# Shaping a minibinder against a ribonuclease P protein

A phenylalanine sits on a β-strand of the target, close to a helix rich in lysine and arginine. That target is the ribonuclease P protein component from Candidatus Nealsonbacteria, and its partner here is a 70-residue minibinder.

Target sequence: MPKENRLSKEKDFERVFAGGKSFKEKKIVLKKAENNLDFSRFGFIVGKRVSLKAVERNRIKRKMRESAKTNNLKKGYDAVVIALPGIKEDEIENDMRMLFKKSRMFKNEENINSSN

Starting binder: SMTFEEFVKYVRKNSKKIVKKARKGNLSFSLGGYDFDVDFGGASASSEEEIIALIEFIAAFALKVIEEDQ

Structure prediction before any mutation:
Amino acid sequence: MPKENRLSKEKDFERVFAGGKSFKEKKIVLKKAENNLDFSRFGFIVGKRVSLKAVERNRIKRKMRESAKTNNLKKGYDAVVIALPGIKEDEIENDMRMLFKKSRMFKNEENINSSN
Amino acid sequence: SMTFEEFVKYVRKNSKKIVKKARKGNLSFSLGGYDFDVDFGGASASSEEEIIALIEFIAAFALKVIEEDQ
């Protein structure tokens, strides 16, 4: 790749942020942007402000990651999922489902309507 | 903890090591007092440059969202 086609520091990151869309459900944020791949990629982020205990942060990340493993998600997107302070672990599955609905990440809208 | 600019320099200097970890399905790092876990869903076909761009995108976006929520 020519270097002028690679991400630079400020200008390219600003373009990516401006081109990406953000969605929020309670204490979970998702931002996505199209990639040119035949699969999607996910980043999961849990900061120390959510919990000082690494075990708890890793458990939250696993629950968010498990919600993204369904084969009912669209391909061709890069997405970042961020847990904010105050997140409730027993609500993560439902909150992630609502995020995927809001962000139009589901392949089949029928699954959303039927499963509630 | 690193600033975002220090993180970008670190990632670009260590790109082969970082890409290797990312392709194994779990790259973890700390930036600005936050822990990051990048999961590419088993996607090993991405070029080194594409993986680096995604990591930098994730880090920049995450810091901005966290700052807004403080």

All structures and binding outcomes here are computed, so experiments might show something different. Mutations always refer to the binder.

## G32Y and A60K

Problem: The starting design has no reliably placed contacts. Do G32Y in a loop and A60K in helix 2 strengthen binding?

Solution: No; predicted binding matches the start. The mutant's placement is also uncertain, and neither mutation is kept.

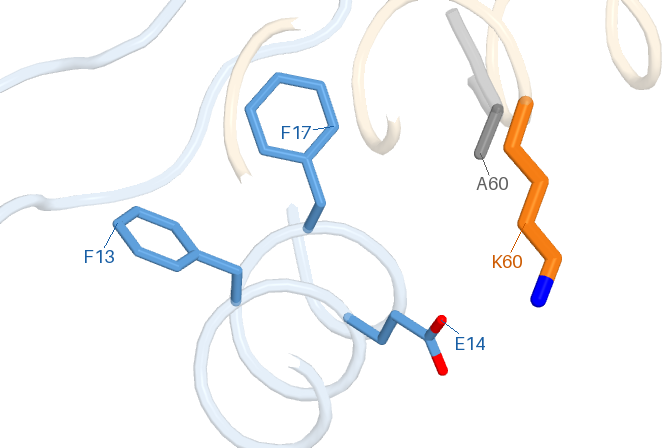
A60K near target F13, E14 and F17, with the old side chain gray, the new one orange and target residues blue. The close-ups each come from a single predicted structure, whose polar contacts are dashed; the text goes by what most predictions agree on, which may be fewer bonds.

## D37A and I66L

Problem: Is binding gained or reduced with D37A in strand 2 and I66L in helix 2?

Solution: Reduced, in the prediction. With neither complex well defined, contacts cannot explain why.

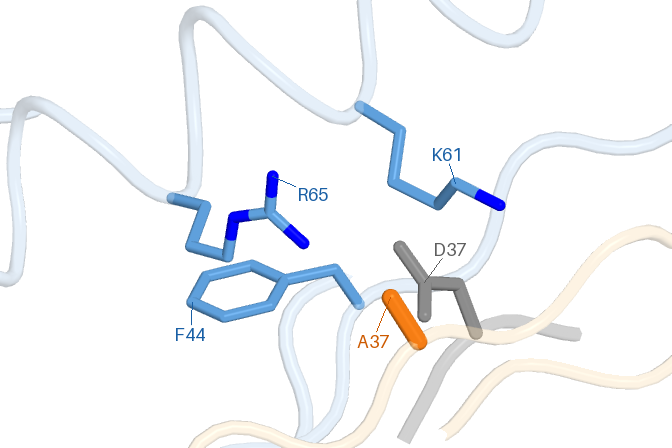
D37A near target F44, K61 and R65.

## F4W and D35P

Problem: What is expected of F4W in helix 1 and D35P in strand 2, relative to the start?

Solution: Binding is likely impaired. Placement remains unclear, although proline lacks a backbone NH and may disrupt the strand.

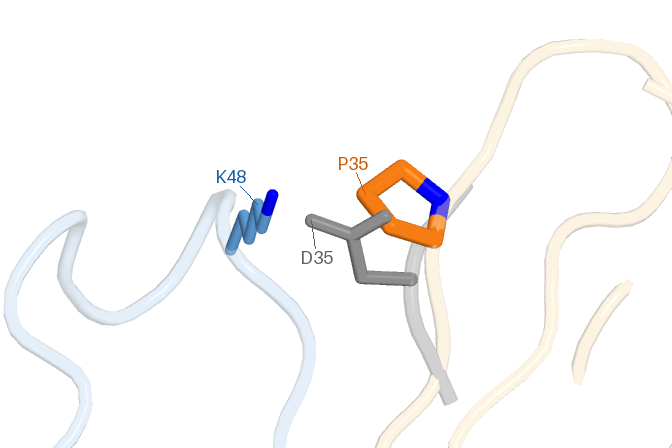
D35P near target K48, with the old binder overlaid on the new pose.

## I58F and A62I

Problem: Do I58F and A62I, both enlarging side chains in helix 2, bring stronger binding?

Solution: No, predicted binding weakens. Crowding is possible, but there is no dependable structure to confirm it.

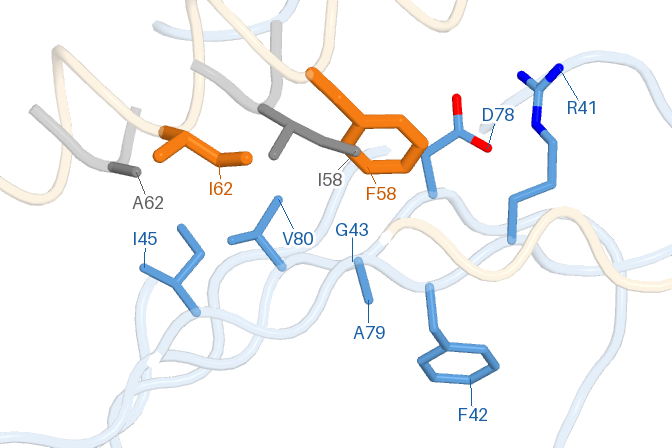
I58F and A62I near target F42, I45 and V80.

## D39R and F40Q

Problem: Is binding gained or reduced with D39R and F40Q in strand 2?

Solution: Reduced, as modelled, again without trustworthy contacts to explain it. The start remains the running best.

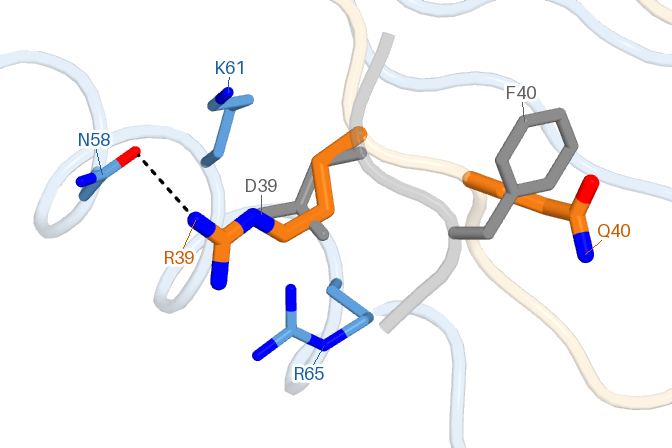
D39R and F40Q near target N58, K61 and R65, with the old binder overlaid on the new pose.

## D39I and E56L

Problem: D39I in strand 2 and E56L in helix 2 replace acids with hydrophobic residues. What outcome is expected?

Solution: Predicted binding improves, and this mutant becomes the running best. The binder now has a defined position. Its I39 forms a backbone hydrogen bond with target F44 and rests against F44, K61 and R65, while its L56 meets target F13. Either nonpolar contact may help seat the binder.

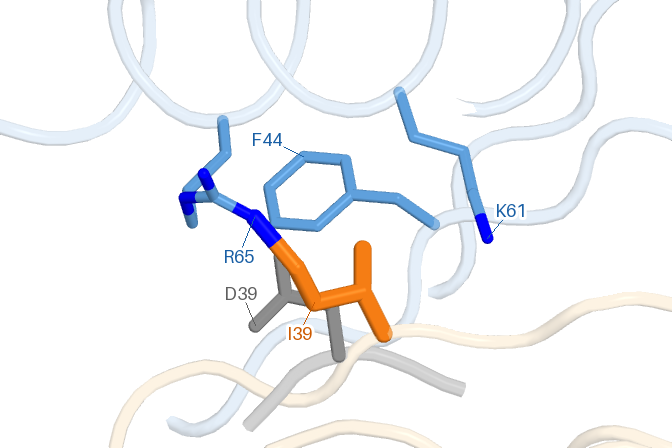
D39I near target F44, K61 and R65, with the old binder overlaid on the new pose.

## F61V and A62V

Problem: In helix 2, binder F61 lies against target L30, K31, V80 and I82, while binder A62 grazes I45 and I82. Do F61V and A62V strengthen binding?

Solution: No; predicted binding matches the running best, which stays. V61 retains only target K31 and V80, while V62 presses on I45, so loss and gain may cancel.

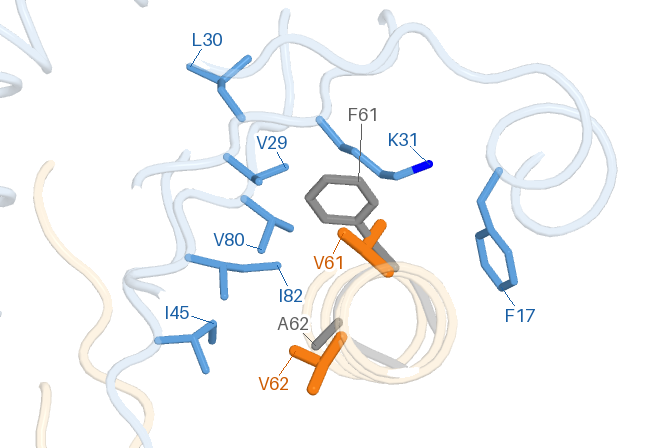
F61V and A62V near target K31, I45, V80 and I82.

## G41L and I51L

Problem: Binder G41 in strand 2 pairs with the backbone of target F42, and binder I51 in helix 2 has no lasting target contact. Is binding gained or reduced with G41L and I51L?

Solution: Gained, by a large predicted margin, and both mutations carry forward. L41 keeps the backbone bond and adds a side chain against target F42, R65, A68 and K69. L51 remains off the interface, so filling this space is the likelier explanation, though neither mutation is tested alone.

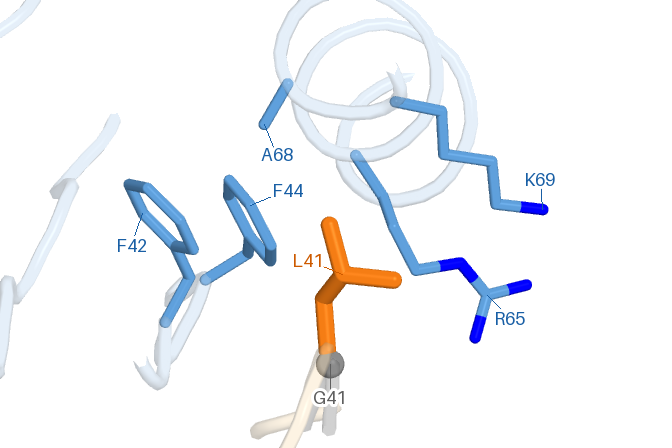
G41L near target F42, R65, A68 and K69.

## L54F and A60S

Problem: In helix 2, binder L54 touches target R41 and D78, while binder A60 has no consistent partner. What is expected of L54F and A60S?

Solution: Predicted binding improves greatly, giving a new running best. F54 additionally reaches target F42, and S60 meets target F17. Binder A45 and E50 also gain contacts, although binder D69 loses a salt bridge to target K24. The broader aromatic surface may help, but credit belongs to the pair.

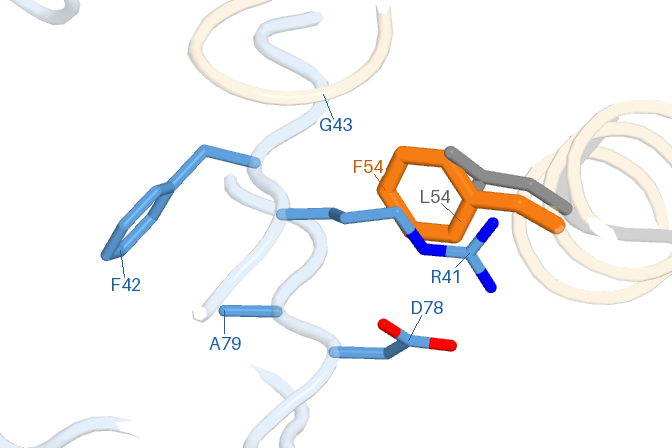
L54F near target R41, F42 and D78.

## D37Q, V38Y and D69H

Problem: In strand 2, binder D37 pairs with the backbone of target V46 and forms a salt bridge with R57, while binder V38 touches G43 and I45. In helix 2, binder D69 bridges to target R49 and touches L84. Do D37Q, V38Y and D69H strengthen binding?

Solution: No, predicted binding weakens sharply. The binder shifts: Q37 pairs with target F44, Y38 only brushes F42, and H69 touches V29 and L84. Losing both salt bridges and the original strand alignment probably contributes.

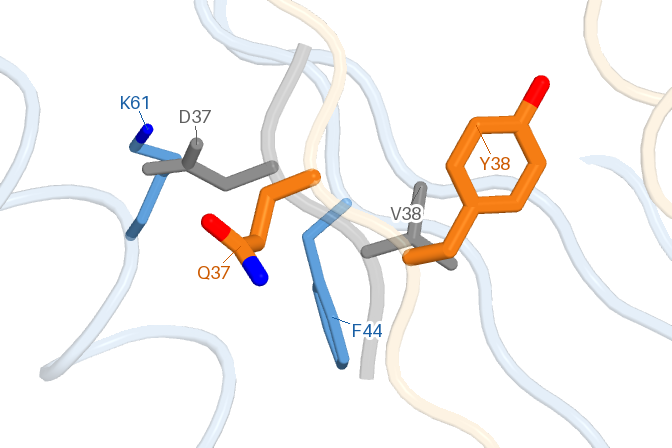
D37Q and V38Y near target F44 and K61, with the old binder overlaid on the new pose.

## I52V and A53G

Problem: In helix 2, binder I52 has no stable target contact, and A53 just reaches target F13. Is binding gained or reduced with I52V and A53G?

Solution: Neither; the prediction is about unchanged, and the running best stays. Neither new residue holds a target contact, suggesting there is little here to lose.

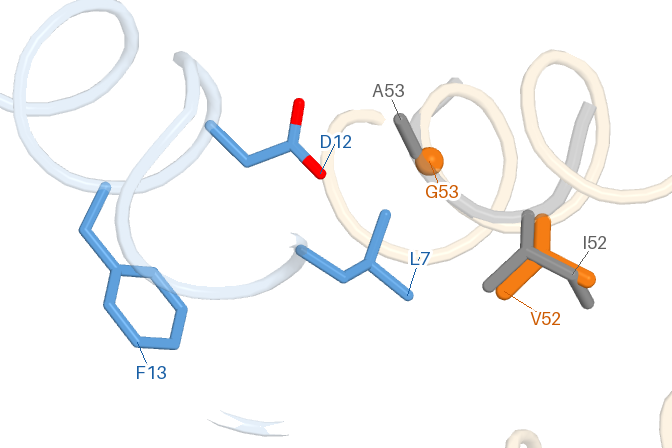
I52V and A53G near target L7, D12 and F13.

## A45L and E50Y

Problem: Binder loop residue A45 touches target F39. Binder E50 in helix 2 touches target L37 and makes a backbone hydrogen bond to R41. What is expected of A45L and E50Y?

Solution: Predicted binding is severely impaired. L45 still meets target F39, but Y50 merely skims R41, and binder F57 loses target A33 and D78 as the pose moves. The added bulk may displace helix 2.

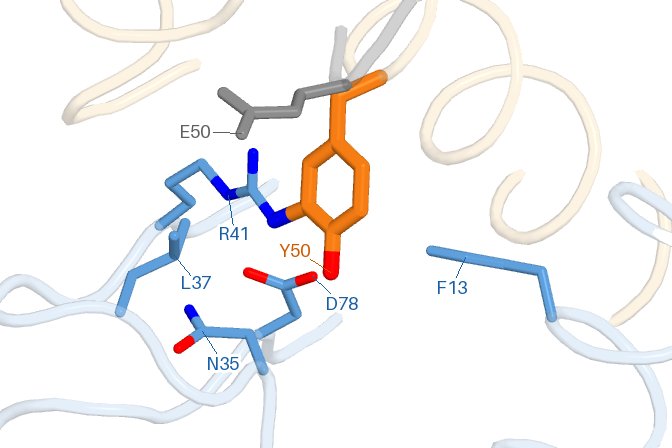
E50Y near target L37, R41 and D78.

## D35M, L41I and F61L

Problem: Binder D35 forms a salt bridge with target K48, binder L41 pairs with F42 and nestles against R65, A68 and K69, and binder F61 touches K31 and V80. Do D35M, L41I and F61L strengthen binding?

Solution: No, modelled binding is far weaker. The strand slips, pairing M35 with target V46 and I41 with S40. I41 keeps only F42 as a packing partner, while L61 meets target I45 and V80. Branching nearer the backbone may make isoleucine a poorer fit, though any of the three mutations could contribute.

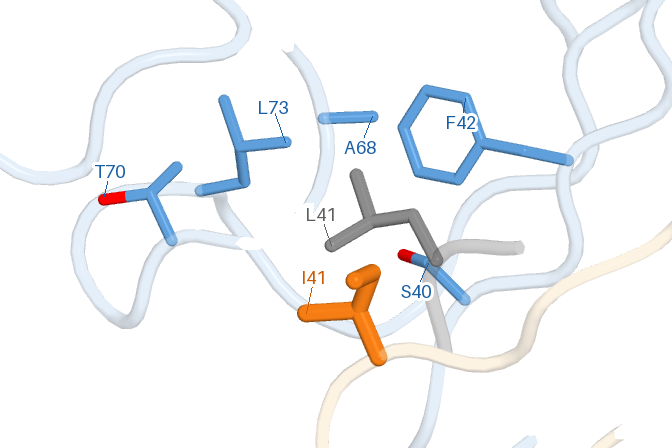
L41I near target S40, F42 and A68, with the old binder overlaid on the new pose.

## I39V, F57K and F61V

Problem: Binder I39 contacts target F44, K61 and R65. In helix 2, binder F57 covers target F17, A33, D78 and V80, and binder F61 touches K31 and V80. Is binding gained or reduced with I39V, F57K and F61V?

Solution: Neither; predicted binding is similar, and none is kept. V39 and V61 preserve those contacts. K57 forms a salt bridge with target D78 but approaches positively charged R41, so repulsion and lost packing may offset the attraction.

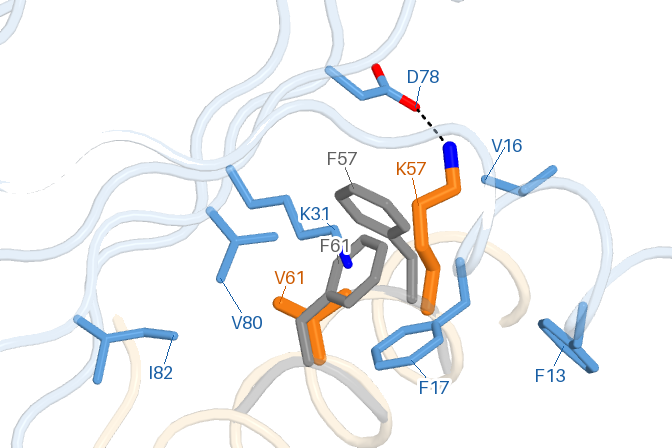
F57K and F61V near target V16, F17, K31, D78 and V80.

## I39E, K64E and V65A

Problem: Binder I39 lies against target F44, K61 and R65. In helix 2, binder K64 has no regular partner, and V65 touches target V29 and I82. What is expected of I39E, K64E and V65A?

Solution: Predicted binding improves, and all three carry forward. E39 keeps the backbone bond to target F44 and adds a salt bridge to R65. E64 bridges to target K31, while A65 retains I82. Charge pairing plausibly helps, and glutamate may reach further than the original aspartate at 39, but no mutant isolates these effects.

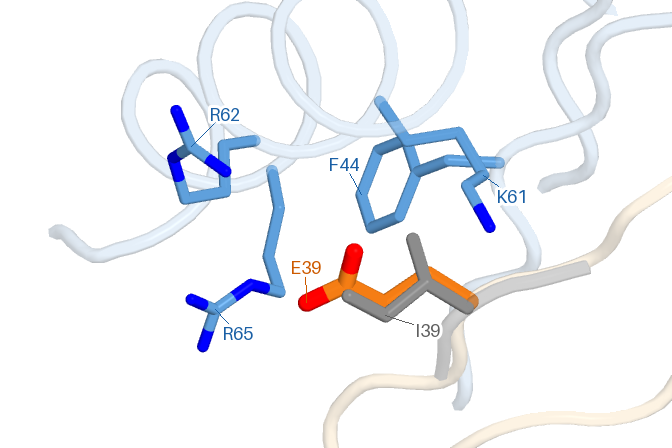
I39E near target F44, K61 and R65.

## L56F and S60V

Problem: In helix 2, binder L56 now only grazes target F17, while binder S60 rests against it. Do L56F and S60V strengthen binding?

Solution: No; predicted binding matches the running best, which stays. F56 meets target F13 and V60 meets F17, so extra hydrophobic bulk here seems to add little.

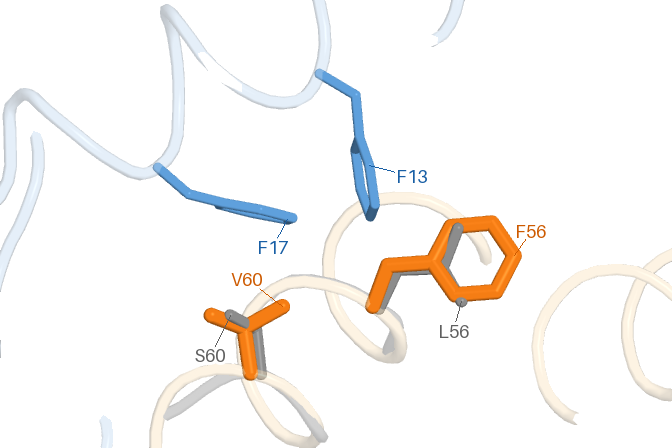
L56F and S60V near target F13 and F17.

## What the target wants

The best design overall carries D39E, G41L, I51L, L54F, E56L, A60S, K64E and V65A. It has a confidently modelled interface and is predicted to bind far better than the start.

Final binder: SMTFEEFVKYVRKNSKKIVKKARKGNLSFSLGGYDFDVEFLGASASSEEELIAFILFIASFALEAIEEDQ

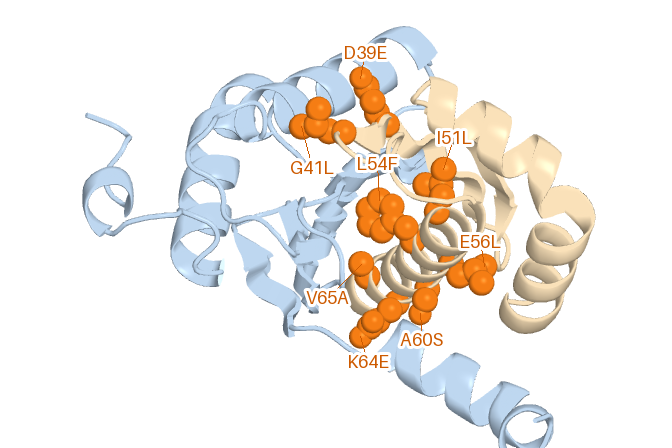
The final complex, with the target pale blue, the binder pale orange and side chains that differ from the start as orange spheres.

The predictions favor a binder strand whose positions 35, 37, 39 and 41 pair with the backbones of target K48, V46, F44 and F42. Leucine suits 41, and 39 accepts isoleucine, valine or glutamate. In the best design, acids at binder 37, 39, 64 and 69 complement target R57, R65, K31 and K27.

They also favor a hydrophobic face on helix 2, with binder F54, F57, I58 and F61 covering the sheet around target V80, although 57 and 61 tolerate some substitution. Extra bulk at 56 and 60 brings no predicted benefit. The combinations to avoid are those that shift the strand or the helix, and each of those seen here removes an interface acid, at 35, 37 or 50, while reshaping other contact residues.